# Shaping a nanobody against an Arsenophonus ProQ/FINO protein

A tyrosine projects from a helix of the target, a ProQ/FINO family protein from Arsenophonus. Nearby lie hydrophobic helical surfaces, several loops and the start of the chain.

Target sequence: LESPKPLKVGIGKDIRKMIAEKGLDIPNSQISTGLMAYTQTEAYQKSLVEFSSRFNLDGLVDGEVTDKQRERAKKKLDELQASK

Starting nanobody: DVQLVESGGGSVQAGGSLRLSCAASGKTISDFTMGWFRQAPGKEREGVAAGYSGSGSTYYADSVKGRFTVSLDNAENTVYLQMNSLKPEDTALYYCAALPFPLLLGHPIALYFYWGQGTQVTVSS

Here is the predicted structure of the unmutated complex.
């Protein structure tokens, strides 16, 4: 499937709001756990290194990846690759 | 509050075709990105295809592009996976799953909150 792109800072709040608007009974803890599992993947960390922009739930540009955030992602990616 | 039931699995010789169905209840599929995933013995569950009827967008794993087609039927509240030119490597338990918002880039398996029980597909050489 399509490779990840960086998510908007605070997208967890947007996800919770959308889930509530749709009347879905998904606990906030499940949303947080799923989002953490996704953002900690090697593929997602690669996207933080590759892109300058962040994207919201509509797929539109909404924020940026700062140089500090990109540097942290590079370190995380090195750690994930070393543990293989 | 959303239930997904897969059907249409079975055994087929290499080169054959199968069509999987996933009937949804509780909510309409038009509000969800519907994904197909598969898990072969000893392997991790992997994404196969996904579709969102709101935009008509569809996505495929490289290993199935040109052979598999996902389609959504809002009137029947059912999503389909047409599998053509099947290979022994396609043998797996196939799952239907739903993500309750428009398609996120990267198809995050961890954010698909609703899952069916799976239907077995076996492709013999």

Numbering is sequential along each chain, with no antibody scheme applied. All structures and binding changes here come from a computer model's assessment of predicted interfaces, and none is measured.

The binder's CDR3 initially covers that tyrosine, target Y38, and the neighboring helices, while CDR1 meets target L24 and CDR2 meets target E2. Each step makes substitutions in the template, the best design so far.

1. Binder Y59 in CDR2 packs on target E2, and A110 in CDR3 on target G34. Does binding rise with Y59D and A110P? Yes, it is predicted to rise, and both enter the template. D59 adds packing on target L1 and a hydrogen bond to the E2 backbone, though it brings like charges close. P110 extends to target A37 and Y38. Either gain could be responsible.

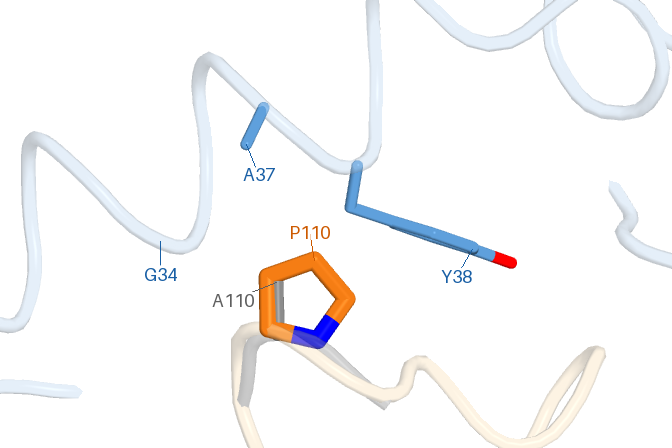
A110P beside target G34, A37 and Y38, with the old side chain gray, the new one orange and target residues blue. Each close-up shows one of several predicted models, with close polar atoms joined by dashes; the discussion ignores those that don't recur across predictions.

2. Binder D31 in CDR1 makes a backbone hydrogen bond to target K22, and L111 in CDR3 packs on target G34 and L35. Do D31T and L111F help or harm? They harm predicted binding greatly, so the template stays. T31 keeps the bond, while F111 also reaches target I15 and Y38. The ring may crowd this surface, but the pairing leaves the cause open.

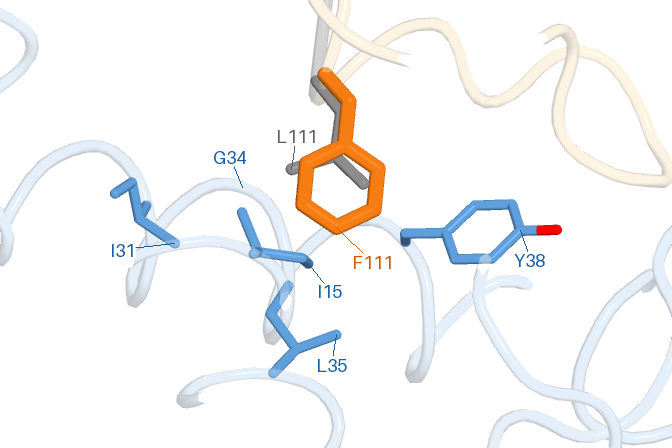
L111F with target I15, I31, G34, L35 and Y38.

3. Binder D59 meets target L1 and E2, and F101 in CDR3 rests on target I15, M18 and L57. Would skipping D59Q and F101L mean missing a better binder? Yes, the pair is predicted to bind better and is kept. Q59 hydrogen-bonds to both the side chain and backbone of E2, while L101 retains I15 and M18. Relief of charge repulsion plausibly helps, though L101 may contribute too.

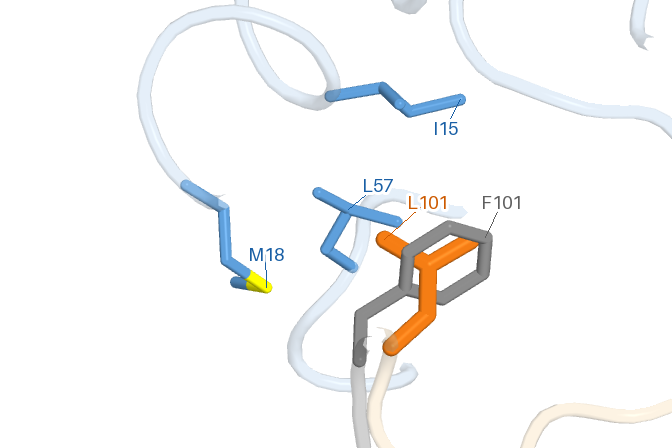
F101L with target I15, M18 and L57.

4. Binder Y114 in CDR3 lies against target I26. Does Y114L raise binding? No, modelled binding falls sharply, and tyrosine stays. L114 finds no lasting contact, and binder Q59 stops packing on target E2. Leucine probably lacks the reach and broad face needed to cover I26.

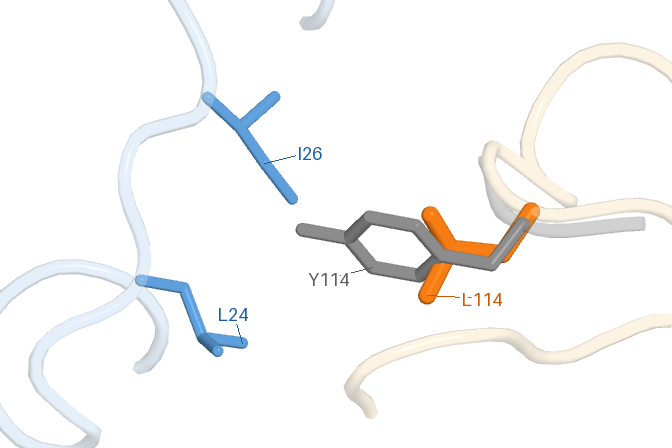
Y114L with target L24 and I26.

5. Binder P110 sits on target G34, A37 and Y38. Is P110R a help or a harm? It does great harm in the model and is set aside. R110 still meets G34 and A37 but leaves Y38. A long, charged side chain likely fits poorly against this flat, nonpolar stretch of helix.

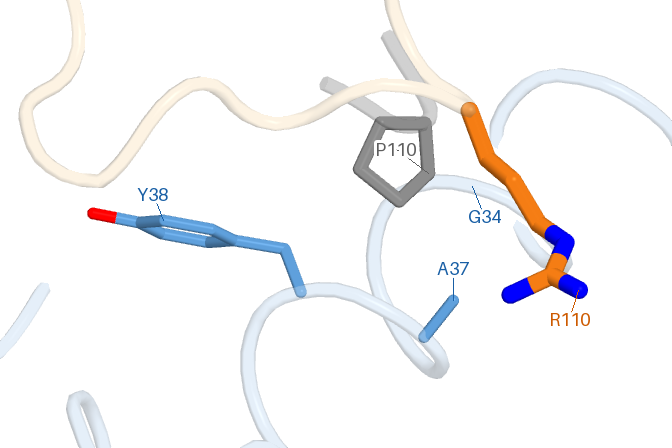
P110R with target G34, A37 and Y38.

6. Binder P108 in CDR3 packs on target Y38. Would dropping P108I cost us a better binder? Yes, predicted binding improves, and it joins the template. I108 keeps Y38 while its neighbors shift: binder L104, L105 and H107 gain packing on target D58, L57 and P4, respectively. Binder L105, G106 and L111 lose contacts with target K5, E2 and L35. Removing proline's backbone constraint may let the loop settle more favorably.

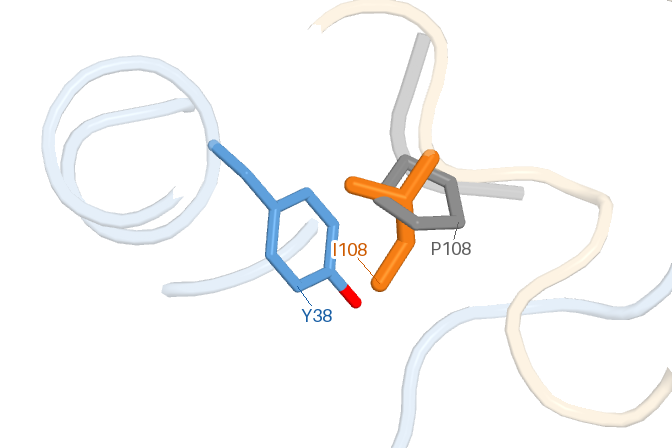
P108I beside target Y38.

7. In CDR3, binder P100 touches target I19 and L24, and L105 touches target L57. Does binding rise with P100L and L105R? No, it is predicted to fall steeply, and both are discarded. The model cannot place this binder reliably, so contacts offer no explanation. An altered loop shape or a charge near hydrophobic residues could be at fault.

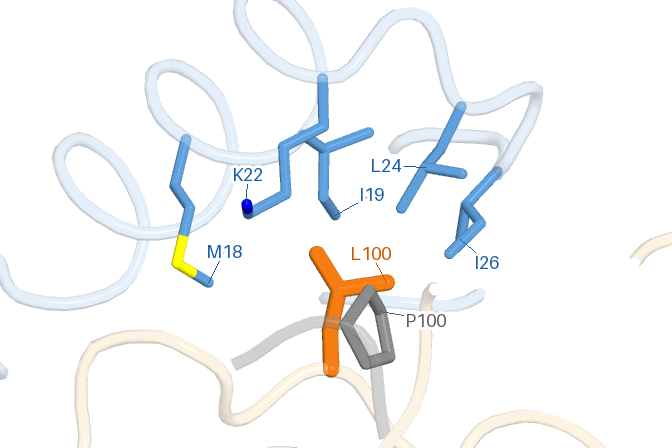
P100L with target M18, I19, K22, L24 and I26.

8. Binder G106 in CDR3 only grazes target L1. Does G106V help or harm? It harms computed binding severely, so glycine remains. V106 packs on L1, but binder H107 loses its hydrogen bond to target Y38, and binder L104 and Y114 leave target D58 and I26. The loop may need a backbone shape that glycine adopts easily and branched valine resists.

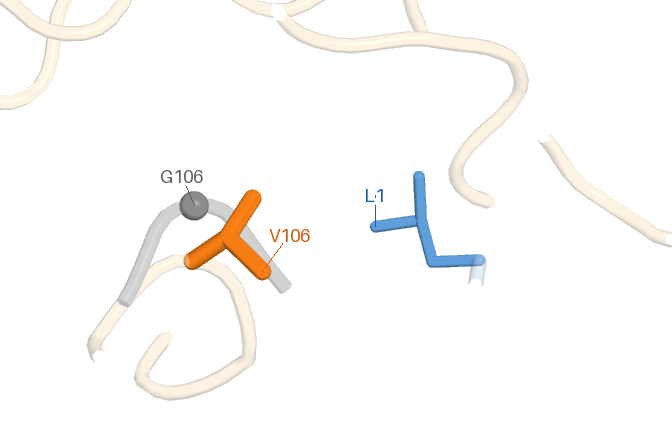
G106V beside target L1.

9. Binder L104 in CDR3 rests on target D58. Would passing over L104H forfeit a better binder? Yes, it is expected to bind better and becomes the template. H104 packs on target L57 and G59 and hydrogen-bonds to their backbone. Binder Q59 and framework residue Y60 gain contacts with the target's first residues, while binder L101 and L105 lose packing on target M18 and L57. A polar ring seems to suit this loop's exposed backbone.

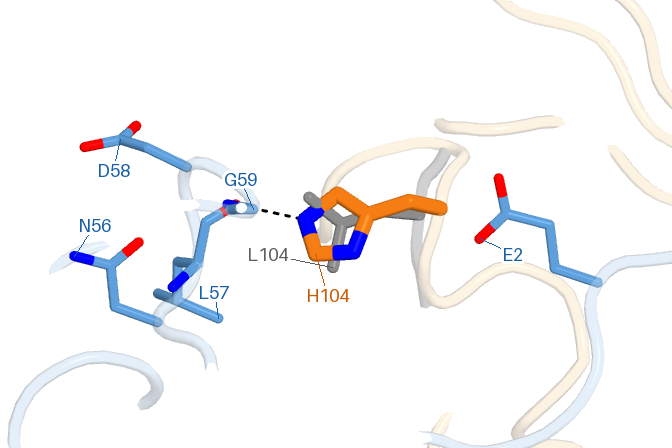
L104H with target E2, N56, L57, D58 and G59.

10. Binder Q59 packs on target L1 and E2 and hydrogen-bonds to E2's side chain and backbone. Does restoring tyrosine, Q59Y, raise binding? No, predicted binding falls, and glutamine stays. Y59 keeps packing and a hydrogen bond with E2, but loses L1 and the bond to E2's backbone. Binder Y60 also loses its backbone bond to L1. The ring may hinder close approach of the chains.

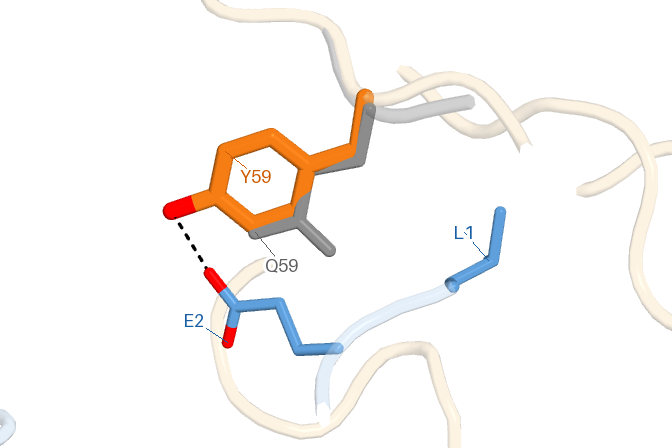
Q59Y with target L1 and E2.

11. Binder Q59 still holds target L1 and E2. Is Q59F helpful or harmful? It is harmful in the model, so the template stands. F59 merely packs on E2, and the bond from binder Y60 to L1 again disappears. With both aromatics faring worse, glutamine's slim, flexible amide looks the better fit.

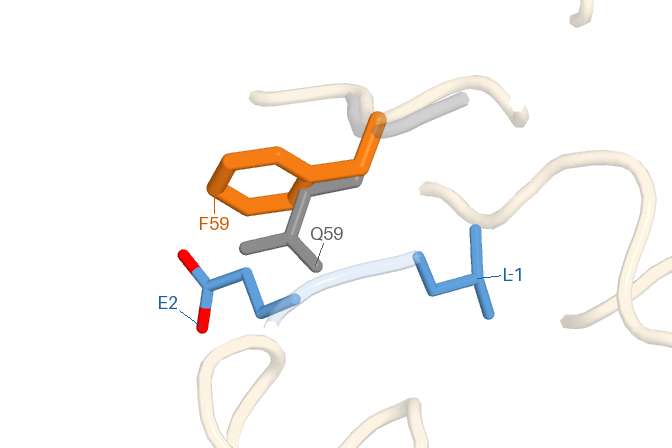
Q59F with target L1 and E2.

12. In CDR3, binder P102 packs on target M18, and I108 on target Y38. Would leaving out P102T and I108L mean missing a better binder? No, predicted binding declines drastically, and neither is kept. No dependable binding arrangement emerges. Losing the proline or moving the branch at position 108 might reshape the loop, but the effects cannot be separated.

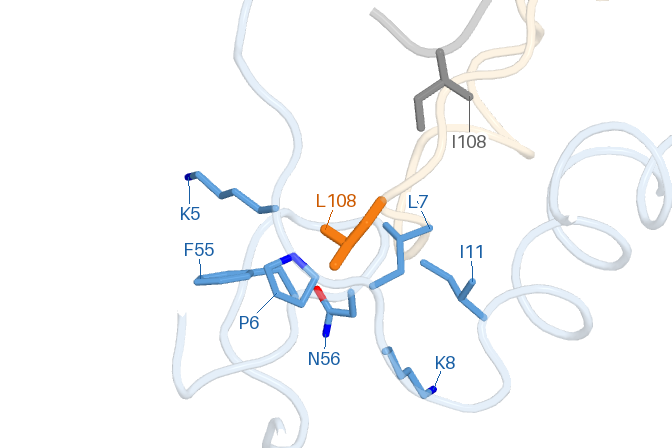
I108L, laid onto the earlier design's pose, with target K5, P6, L7, K8, I11, F55 and N56.

13. Binder L105 brushes target L7 and L57, while F113 in CDR3 covers target I26, Q30 and I31. Do L105R and F113A raise binding? No, computed binding drops heavily, and both are rejected. R105 only skims target D58, A113 scarcely reaches Q30, and binder Q59 loses much of its hold on target L1 and E2. The uncovered hydrophobic patch is a likely cause, although L105R also features in step 7's decline.

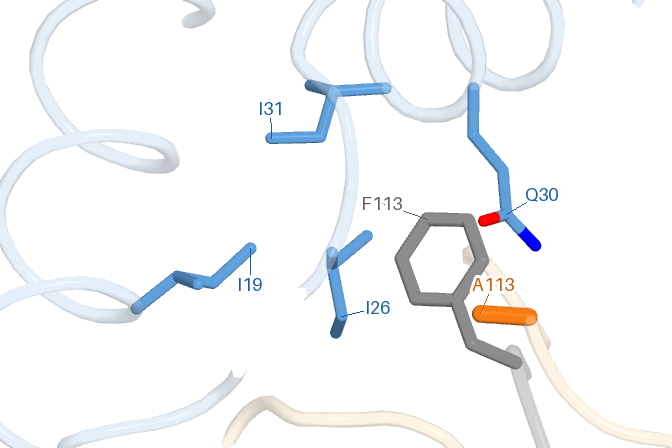
F113A with target I19, I26, Q30 and I31.

14. Binder L105 lies loosely by target L7 and L57. Binder H107 packs on target E2, P4 and Y38, hydrogen-bonding to Y38 and the E2 backbone. Do L105F and H107L help or harm? They badly harm predicted binding, leaving the template unchanged. F105 packs more fully on L7 and L57, but L107 meets only target L1 and E2, without hydrogen bonds. The lost polar bridge may outweigh the added packing.

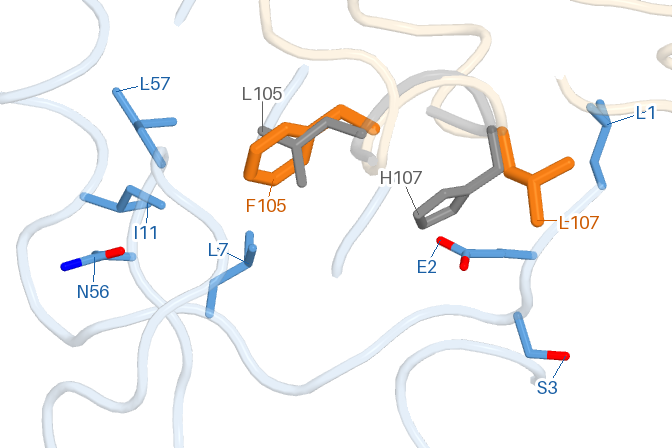
H107L and L105F with target L1, E2, S3, L7, I11, N56 and L57.

15. Binder H107 links target E2, P4 and Y38. Would omitting H107A overlook a better binder? No, modelled binding declines steeply, and histidine stays. A107 hardly reaches target L1 and E2, and binder Q59 loses its contacts with L1 and the E2 backbone. This lone substitution isolates H107's importance, probably as a ring that both packs and hydrogen-bonds.

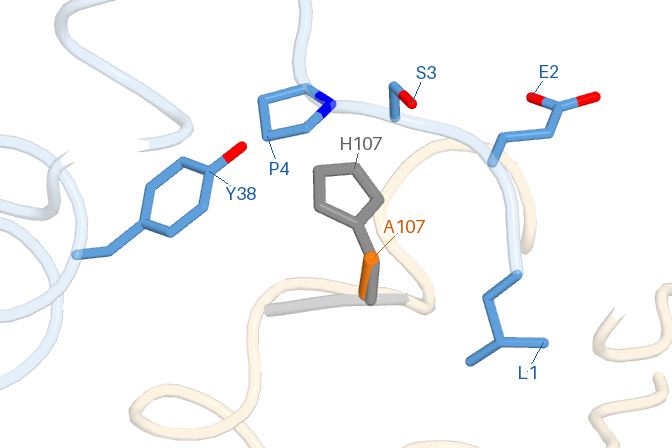
H107A with target L1, E2, S3, P4 and Y38.

16. Binder P110 spans target G34, A37 and Y38. Does returning to alanine, P110A, raise binding? No, predicted binding stays about level, and the template keeps proline. A110 touches only G34, while binder D1 gains packing on target L24. Compactness seems to matter more here than proline's extra contacts, which fits arginine's poor showing in step 5.

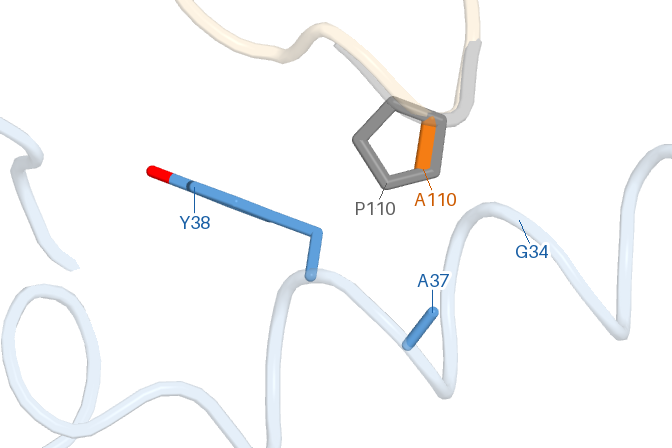
P110A with target G34, A37 and Y38.

17. Binder D31 hydrogen-bonds through backbone to target K22. Does D31I help or harm? Neither, really: predicted binding is about the same, and aspartate stays. I31 keeps the bond and packs on K22, while binder Y114 gains target L24. A backbone bond presumably tolerates different side chains, which casts suspicion on L111F in step 2 without proving it responsible.

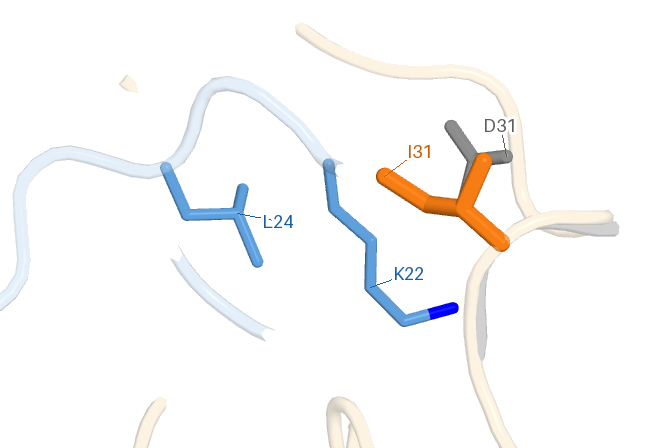
D31I with target K22 and L24.

The best design is the template from step 9, carrying Y59Q, F101L, L104H, P108I and A110P. It has a confidently modelled interface and is predicted to bind far better than the starting nanobody.

Final sequence: DVQLVESGGGSVQAGGSLRLSCAASGKTISDFTMGWFRQAPGKEREGVAAGYSGSGSTQYADSVKGRFTVSLDNAENTVYLQMNSLKPEDTALYYCAALPLPLHLGHIIPLYFYWGQGTQVTVSS

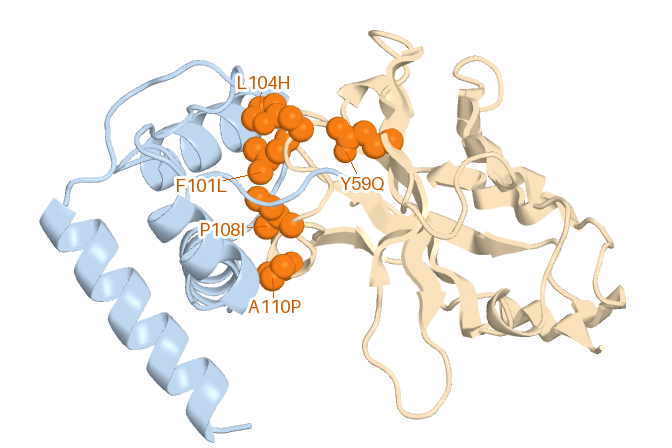
The final complex, with the target pale blue, the binder pale orange and side chains that differ from the start as orange spheres.

For this target, the predictions favor hydrogen bonding to its loops and well-fitted packing on its hydrophobic surfaces. They favor histidine at binder 107 to bridge target E2 and Y38, histidine at 104 for the backbone of target L57 and G59, and glutamine at 59 for target L1 and E2. For packing, they favor isoleucine at binder 108 on target Y38, tyrosine at 114 on target I26, and compact proline or alanine at 110 over target G34. Binder P100, P102, L111 and F113 also carry the modelled interface, though each is changed only in a pair.

The predictions disfavor aromatics at binder 59, valine in place of G106, arginine at 110, and loss of the rings at 107 and 114. Arginine at 105 is suspect but never tried alone. Added packing at one position is a poor guide unless the rest of the interface holds.